# Notebook: redesigning a nanobody against bacterial protein bS6

The target was the small ribosomal subunit protein bS6 from Candidatus Glassbacteria, and the binder was a nanobody. The site poses a mixed chemical problem: greasy and aromatic side chains on its strands sit among charges of both signs, and a charged loop runs alongside. A binder must cover the grease without stranding a charge. Every structure and every outcome here came from a computer model; nothing was measured at the bench.

Target sequence: MKKYEIVLLLDPTIGDSDIEAAFESVLEILRGQGTEIIQSETLDWGKRKLAYPVKKKETAYYRIFRFNAKTQVIGEIERRLRIDERVLRSMIVLYDPDAEKPIKPAEAKE

Starting nanobody: DVQLQESGGGLVQAGGSLRLSCAASGSLEFFILVGWWRQAPGKEREFVARILVFEFTALADSVKGRFTISIDSAENTLALQMNRLKPEDTAVYYCFAAFFDQYWGQGTQVTVSS

The two are predicted to dock like this:
Amino acid sequence: MKKYEIVLLLDPTIGDSDIEAAFESVLEILRGQGTEIIQSETLDWGKRKLAYPVKKKETAYYRIFRFNAKTQVIGEIERRLRIDERVLRSMIVLYDPDAEKPIKPAEAKE
Amino acid sequence: DVQLQESGGGLVQAGGSLRLSCAASGSLEFFILVGWWRQAPGKEREFVARILVFEFTALADSVKGRFTISIDSAENTLALQMNRLKPEDTAVYYCFAAFFDQYWGQGTQVTVSS
């Protein structure tokens, strides 16, 4: 088990009244892989501007979660998040700054 | 498309300081991760410093206490302040930004002489 951070950007069209349920539903993807979400360390950044528009969207709901998981499940979590229409972007990094690196710096297309 | 351009590299004596800057065509504060990597001759590119979601900084152990990373929102530049430079810091320094896609600058040479 290692500790990770995930930055989740969800579709702004979900709306303020539905966003909590949307995040919980996305978190079930992580839980389905046997992760332990550290709820006390969750950081909510609210709706923020994107670095550039994605699918004609200029904002997203930003939230950071920290969780414990086996390294073997990270790839599957990323694959499942990539196909979830609510998720504009996700980025998972180790919670060890000295080991951090971009997941796919070159060639880039998934 | 985001373009990154480094500046501020050069030749400096050991113990000296340099400040690197990276200008970006897109707003850096809205990227998920921005940072600096470096590559010495014959070695792989290695992590130096980054800012995650504009808030959470991290530095490699080899540069902690000597280097500082920051964003100047008004100028839209990412900076790396490098103090107490050592010959081991000699490398090409690359600006990096990640959001949906990943972007690298072309690099700026830093040479530290003894």

Residues are numbered sequentially along each chain. On the target, Val7, Leu9, Ile64 and Met91 supply grease, Trp45, Tyr52 and Tyr62 supply rings, and Glu5, Arg48, Lys49, Arg66, Arg89, Asp98, Glu100 and Lys101 supply charge. The starting binder met them mostly with hydrophobic side chains from its three CDR loops. Each design below was built on the current lead, which at first was this starting nanobody.

## A98F

This substitution put a large ring in place of a methyl group in CDR3. Judged against the current lead, the A98F design's predicted hold on the target was looser, so the lead stayed as it was. Binder Ala98 had only grazed target Met91, and with Phe98 the model found no placement it could trust. The larger ring may not have fitted this pose.

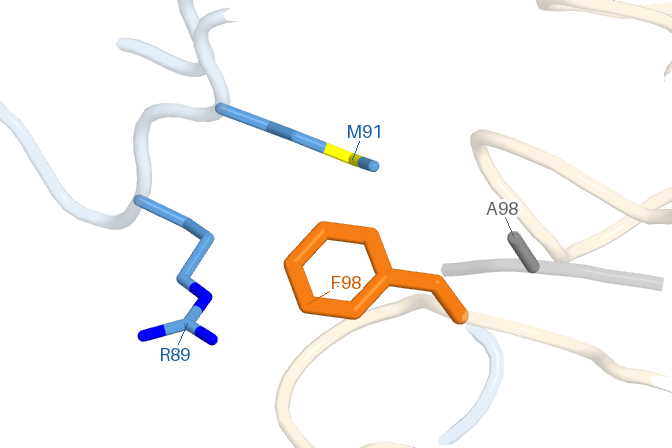
Close-up of A98F, with the old side chain in gray, the new one in orange, and target residues Arg89 and Met91 in blue. Throughout, dashed lines are the polar contacts of just the one model drawn; the text follows the consensus of the predictions, so the two can differ.

## L52R + V53L + A58R

All three substitutions fell in CDR2. Together they were predicted to render the binder more potent at binding the target than the current lead, and the design became the new lead. Leu52 had rested against target Val7 and Val93; Arg52 instead formed a salt bridge with Glu5, though close to the like charge of Arg66. Leu53 kept Val53's contacts with Trp45 and Ile64 but not the one with Val7. Ala58 had touched Pro97, whereas Arg58 paired with Glu100 and hydrogen-bonded to the backbone of Asp98. The binder also shifted on the target. New pairings of opposite charge probably helped, but the three effects cannot be separated.

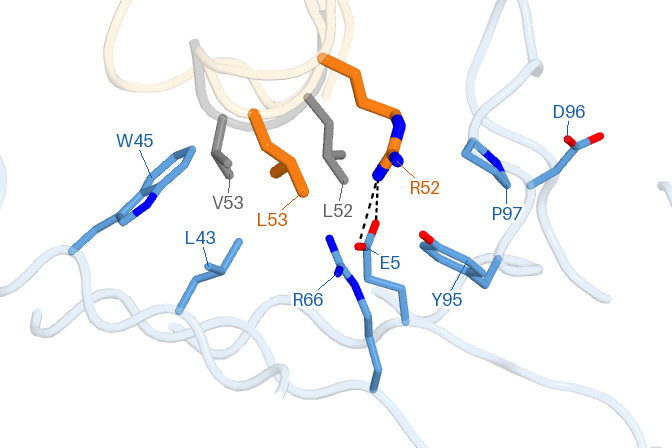
Close-up of L52R and V53L, with target residues Glu5, Leu43, Trp45, Arg66, Tyr95, Asp96 and Pro97.

## R52S + E55G

Both substitutions were in CDR2, and both removed a charge. Predicted binding deteriorated sharply versus the current lead, which was retained. Arg52 had held its salt bridge to target Glu5, while Glu55 had made only slight contact with Trp45. The variant gave no pose worth reading. Losing the charge opposite Glu5 is a plausible cause, though E55G came with it.

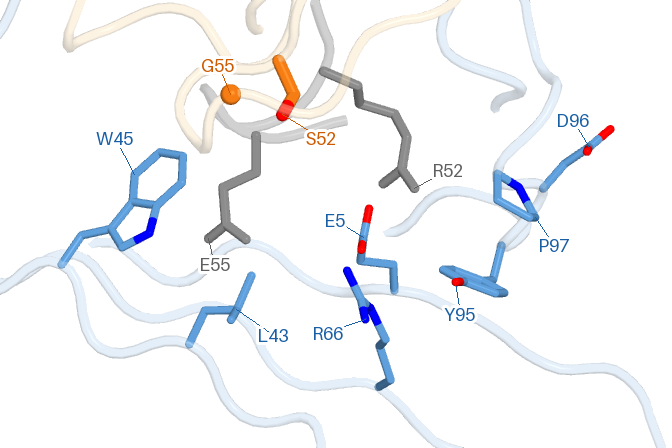
Close-up of R52S and E55G, the variant laid onto the earlier design's pose, with target residues Glu5, Leu43, Trp45, Arg66, Tyr95, Asp96 and Pro97.

## A98F, on the new lead

The same CDR3 substitution was made again, now beside the altered CDR2. Judged against the current lead, this design's predicted hold on the target was firmer, and it was carried forward. Ala98 had touched target Pro102; Phe98 covered both Pro102 and Met91. Neighbouring Phe99 gained contact with Leu50 and Ala51, while Glu29 lost a salt bridge with Arg48. The added hydrophobic surface likely suited these greasy neighbours once the pose had shifted.

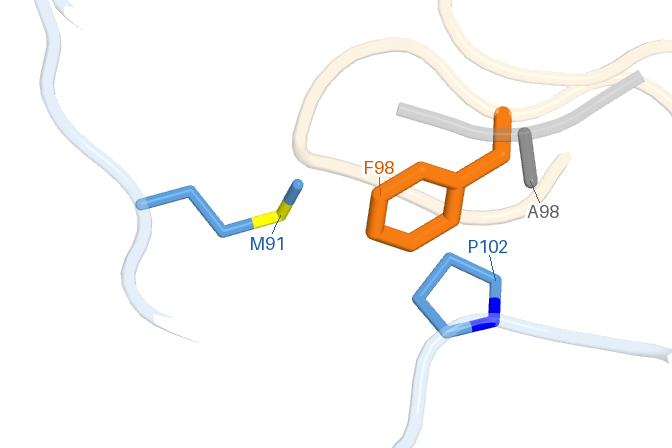
Close-up of A98F on the later lead, with target residues Met91 and Pro102.

## I32F + F100I

These substitutions enlarged a CDR1 side chain and replaced a CDR3 ring with a branched chain. They were predicted to render the binder far less potent at binding the target than the current lead, and were dropped. Phe32 widened Ile32's contact from target Val7 to Leu9 and Met91. Phe100, however, had covered Leu9, Arg89, Ser90 and Met91; Ile100 kept only Arg89 and turned to Tyr52 and Val54. Loss of the aromatic ring at 100 may have cost more than the ring at 32 returned.

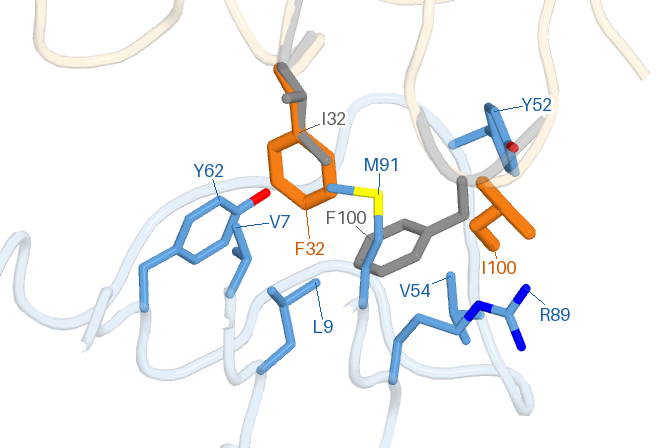
Close-up of F100I and I32F, with target residues Val7, Leu9, Tyr52, Val54, Tyr62, Arg89 and Met91.

## F30L + F99R + D101S

One substitution lay in CDR1 and two in CDR3. Predicted binding deteriorated heavily versus the current lead, which stayed in place. Phe30 had lain along target Arg48, Lys49, Leu50 and Ala51. Phe99 had nestled among Leu9, Leu50, Ala51 and Tyr52, with a hydrogen bond from its own backbone to Tyr52, which Asp101 only grazed. None of this could be traced in the variant, whose pose was unreliable. A charged arginine in place of Phe99 looks ill suited to such greasy company, but the trio was not separated.

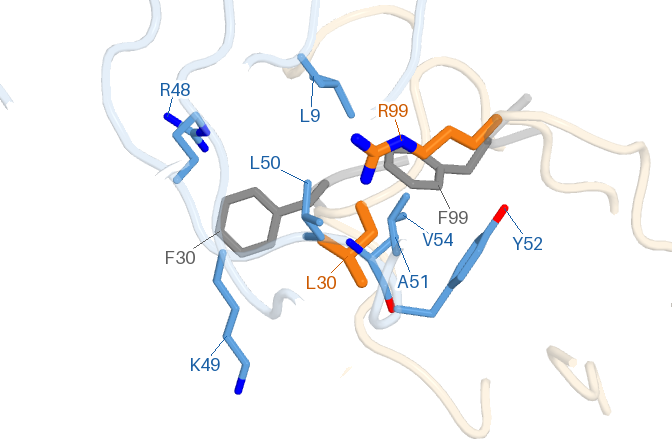
Close-up of F99R and F30L, the variant laid onto the earlier design's pose, with target residues Leu9, Arg48, Lys49, Leu50, Ala51, Tyr52 and Val54.

## R52S + L53P + F99Y

Two CDR2 substitutions were joined by a CDR3 change that added only a hydroxyl. Judged against the current lead, the design's predicted hold on the target was much looser, and it was set aside. At stake were Arg52's salt bridge with target Glu5, Leu53's contact with Trp45 and Phe99's greasy pocket. The model again gave no dependable pose. Removing Arg52's charge may have contributed, but proline and tyrosine are equally open suspects.

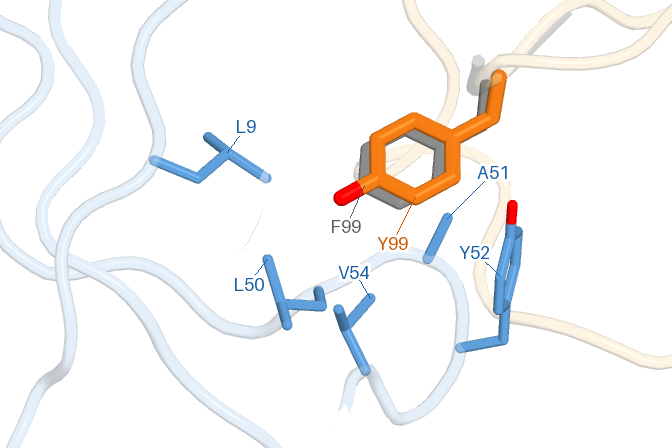
Close-up of F99Y, the variant laid onto the earlier design's pose, with target residues Leu9, Leu50, Ala51, Tyr52 and Val54.

## I32F + L33D + Y103T

Here two CDR1 positions and one in CDR3 changed together. The trio was predicted to render the binder far less potent at binding the target than the current lead, which was kept. Ile32 had touched target Val7, Leu33 had skimmed Glu100, Lys101 and Pro102, and Tyr103 had both stacked against and hydrogen-bonded to Tyr52. The variant's placement was too uncertain to show what replaced these contacts. Asp33 would bring a negative charge near Glu100, one possible penalty among several.

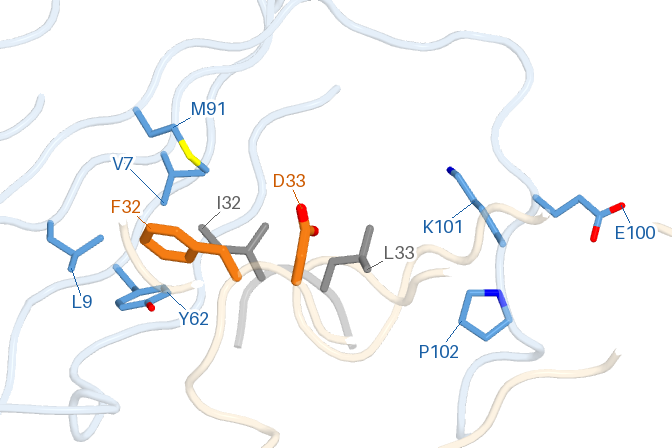
Close-up of I32F and L33D, with target residues Val7, Leu9, Tyr62, Met91, Glu100, Lys101 and Pro102.

## L33R + R52S + F98A

One substitution came from each CDR, the last restoring the original alanine. Predicted binding deteriorated greatly versus the current lead, so none was adopted. Leu33 had made light contact with the target's charged loop, Arg52 had paired with Glu5, and Phe98 had covered Met91 and Pro102. No trustworthy pose emerged. Lost charge pairing at 52 and lost hydrophobic surface at 98 could both have hurt.

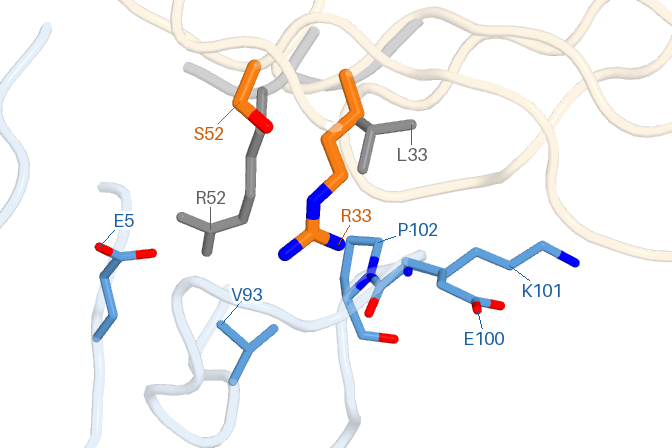
Close-up of R52S and L33R, the variant laid onto the earlier design's pose, with target residues Glu5, Val93, Glu100, Lys101 and Pro102.

## E29D

This CDR1 substitution kept the negative charge but shortened the side chain. Judged against the current lead, the design's predicted hold on the target was looser, and Glu29 was retained. Glu29 had made no lasting contact, whereas Asp29 formed a salt bridge with target Arg48. Elsewhere, Ser27 lost its backbone hydrogen bond with Ala51, Phe31 left Ala51 and Phe99 left Leu50. The new charge pair apparently did not repay those losses.

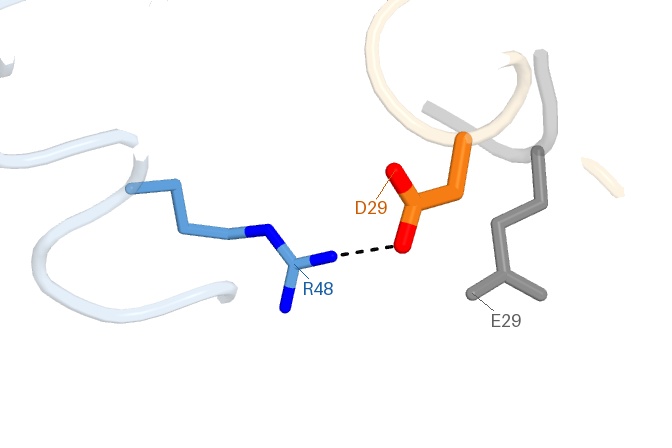
Close-up of E29D, the old binder laid onto the new pose, with target residue Arg48.

## F56D

In CDR2, an aromatic ring gave way to a short acid. The change was predicted to render the binder less potent at binding the target than the current lead, and it was not kept. Neither side chain held a steady contact of its own. Glu55 gained a salt bridge with target Arg66 and Phe31 reached Tyr52, but Phe99 lost Leu9. The contacts explain the result only in part; the loss of hydrophobic character may have mattered.

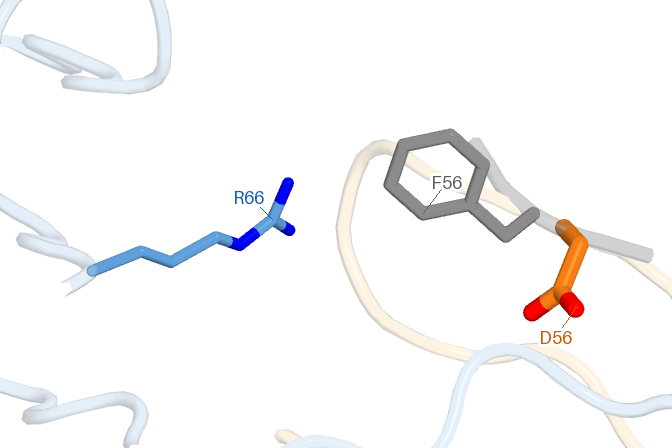
Close-up of F56D, with target residue Arg66.

## F30N

This CDR1 substitution exchanged a ring for a small polar side chain. Predicted binding improved greatly versus the current lead, and the design became the new lead. Phe30 had lain against target Arg48, Lys49, Leu50 and Ala51. Asn30 kept the last three and hydrogen-bonded to Arg48, while Glu29 added a backbone hydrogen bond to the same arginine. A polar group probably suits this charged edge better than a greasy one.

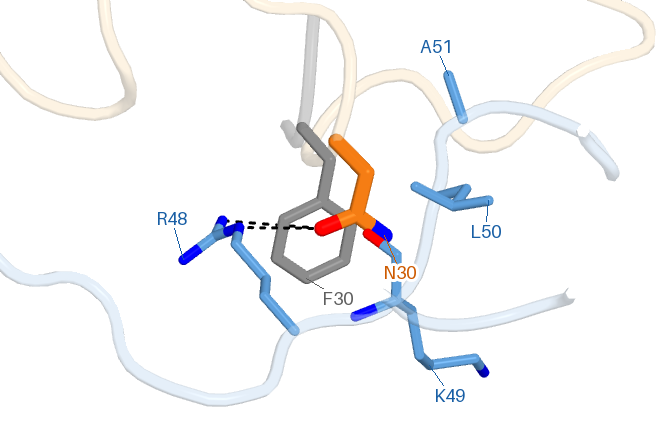
Close-up of F30N, with target residues Arg48, Lys49, Leu50 and Ala51.

## E29F + R58S

One charge was removed from CDR1 and another from CDR2. Judged against the current lead, the design's predicted hold on the target was far looser, and the lead was unchanged. Glu29 had reached target Arg48 through its backbone, and Arg58 had formed salt bridges with Asp98 and Glu100. The variant's pose could not be relied on. Neutral Ser58 cannot pair with those acids, a likely but unisolated cause.

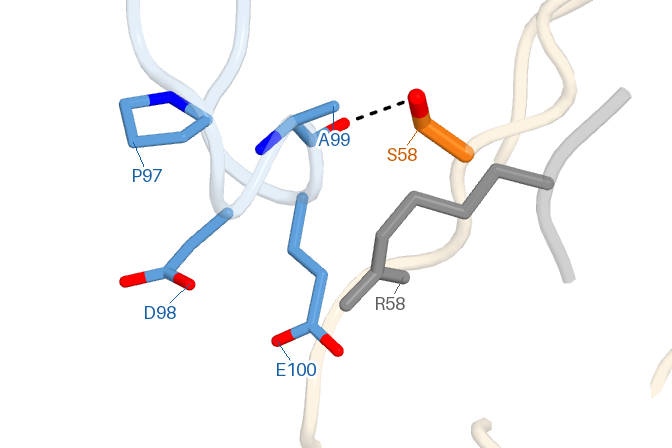
Close-up of R58S, with target residues Pro97, Asp98, Ala99 and Glu100.

## L28I + Y103N

A subtle CDR1 change accompanied the loss of a CDR3 ring. The pair was predicted to render the binder more potent at binding the target than the current lead, and was carried forward. Residue 28 made no steady contact before or after. Tyr103 had stacked against and hydrogen-bonded to target Tyr52, and Asn103 did neither. Arg50 gained a hydrogen bond to the backbone of Ala99, and Trp37 moved onto Glu100 and Lys101. These contacts do not clearly account for the gain, nor show which substitution brought it.

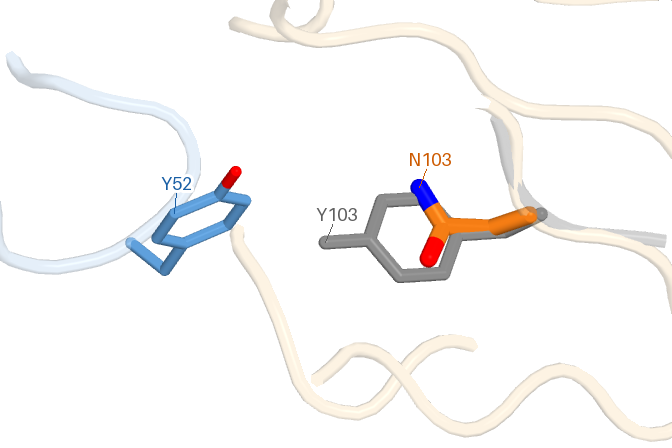
Close-up of Y103N, with target residue Tyr52.

## F54D

This CDR2 substitution replaced a ring with an acid. Predicted binding deteriorated severely versus the current lead, and Phe54 stayed. Phe54 had covered target Trp45, Arg48 and Tyr62; Asp54 kept only Trp45. Leu53 also lost Ile64, and Glu55 lost Trp45. A small charged group is probably a poor substitute for a ring among aromatic neighbours.

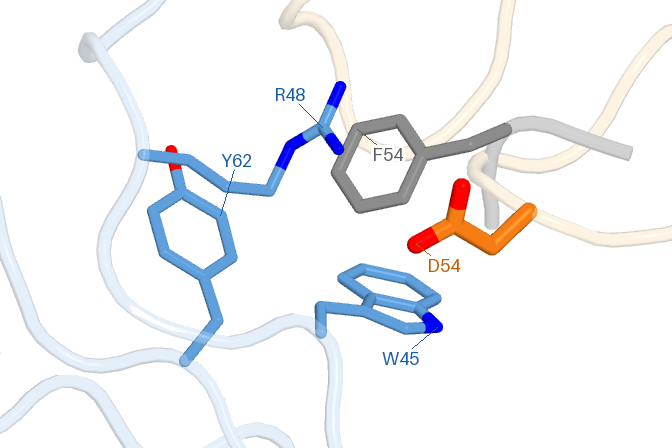
Close-up of F54D, with target residues Trp45, Arg48 and Tyr62.

## L33K + R52S + F54D

The acid at 54 returned with a CDR1 lysine and a neutral residue at 52. Judged against the current lead, the design's predicted hold on the target was much looser, and it was discarded. Lys33 only brushed target Ala99, Ser52 lost the pairing with Glu5, and Asp54 scarcely met Trp45. The pose moved, and Arg50's new salt bridge with Glu100 was evidently not enough. F54D alone had already been costly, so it probably contributed here.

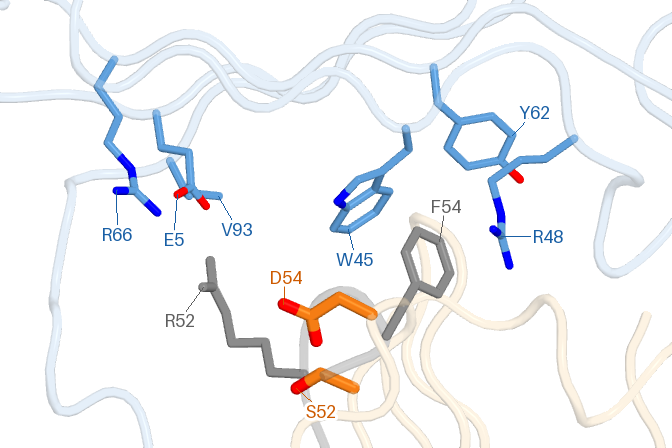
Close-up of F54D and R52S, with target residues Glu5, Trp45, Arg48, Tyr62, Arg66 and Val93.

## F100Y

This CDR3 substitution added a single hydroxyl to the ring. It was predicted to render the binder far less potent at binding the target than the current lead, which was kept. Phe100 had covered target Leu9, Arg89, Ser90 and Met91, but Tyr100 held only Arg89. Phe99 also lost its backbone hydrogen bond to Tyr52. The extra polarity may be unwelcome beside Leu9 and Met91.

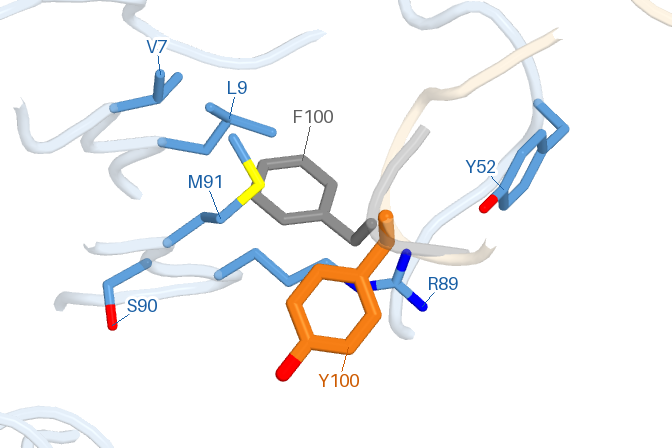
Close-up of F100Y, with target residues Val7, Leu9, Tyr52, Arg89, Ser90 and Met91.

## N30D + L53Y + Q102D

One substitution was made in each CDR. Predicted binding deteriorated markedly versus the current lead, by a large margin, and all three were dropped. Yet Asp30 formed a salt bridge with target Arg48, Tyr53 hydrogen-bonded to Glu5 and touched more residues than Leu53, and Asp102 paired with Lys101. Phe31 lost Tyr52 and Phe56 lost Leu43, but the contacts do not explain so large a fall.

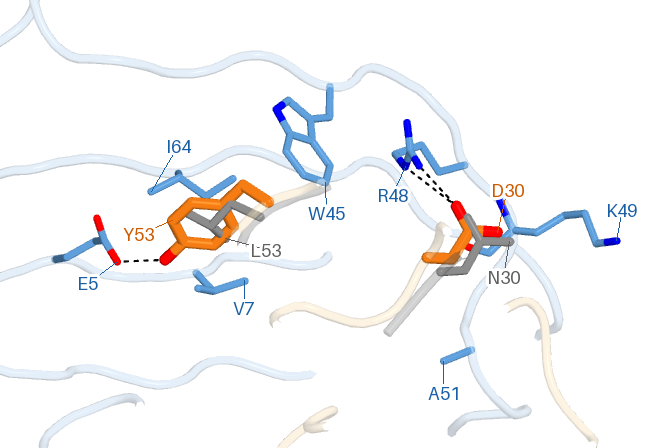
Close-up of L53Y and N30D, with target residues Glu5, Val7, Trp45, Arg48, Lys49, Ala51 and Ile64.

## F99M

This CDR3 substitution kept a hydrophobic side chain but removed its ring. Judged against the current lead, the design's predicted hold on the target was far looser, and Phe99 was retained. Phe99 had sat among target Leu9, Leu50, Ala51, Tyr52 and Tyr62. With Met99 the model lost any convincing pose, which suggests that grease without aromaticity is not enough here.

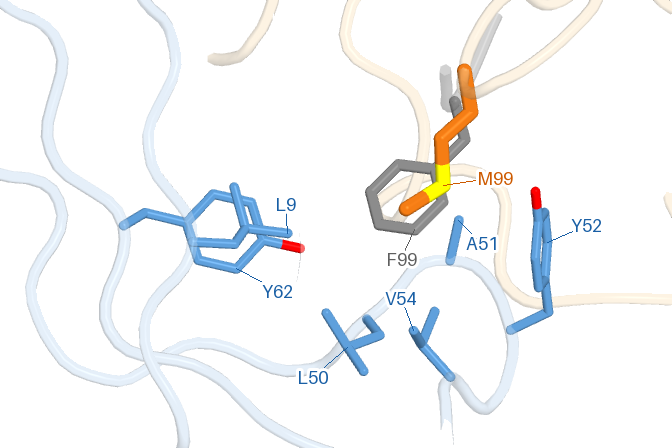
Close-up of F99M, the variant laid onto the earlier design's pose, with target residues Leu9, Leu50, Ala51, Tyr52, Val54 and Tyr62.

## The final lead

The best design overall was the one reached with L28I + Y103N. It also carried L52R, V53L, A58R, A98F and F30N, and its predicted binding was far better than the starting nanobody's.

Final nanobody: DVQLQESGGGLVQAGGSLRLSCAASGSIENFILVGWWRQAPGKEREFVARIRLFEFTRLADSVKGRFTISIDSAENTLALQMNRLKPEDTAVYYCFAFFFDQNWGQGTQVTVSS

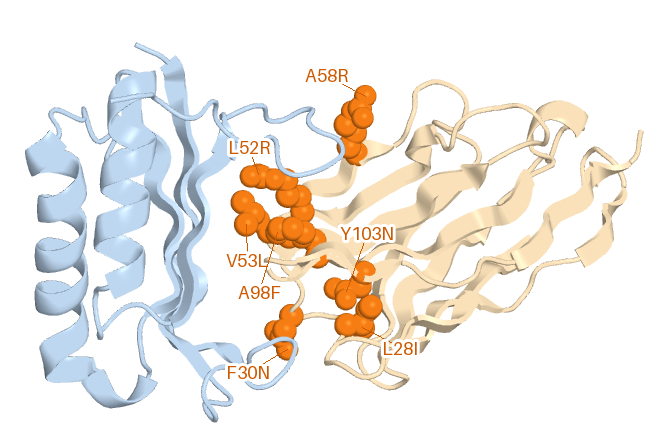
The whole final complex, with the target in pale blue, the binder in pale orange, and side chains that differ from the start shown as orange spheres.

## What this target wants from a binder

The predictions favor an aromatic core. Phe99 and Phe100 in CDR3 and Phe54 in CDR2 each suffered a large predicted loss when changed alone, and at 100 even an added hydroxyl was costly. Phe56 also seems worth keeping, with a smaller penalty for an acid. Phe98 is favored too, but only alongside the altered CDR2; on the starting design the same ring was predicted to hurt.

Around that core, the predictions favor matched charge. Arg52 faces target Glu5, and Arg58 faces Glu100 and the backbone of Asp98. Every design that replaced either with serine fell far behind, though always with other substitutions present. At position 30, near target Arg48, polar asparagine was favored over phenylalanine; aspartate there was tried only in company, so its own effect is unknown. Glu29 is better left alone, since even aspartate was predicted to weaken binding despite a new salt bridge.

What to avoid, then, is an acid at 54 or 56, the loss of a ring at 99 or 100, and probably the loss of positive charge at 52 or 58. Positions 32, 33 and 53 changed only in groups, so their preferences stay open, as does the split of credit between Ile28 and Asn103. A new contact is not a reliable sign of gain: several designs formed extra salt bridges and were still predicted to bind less well.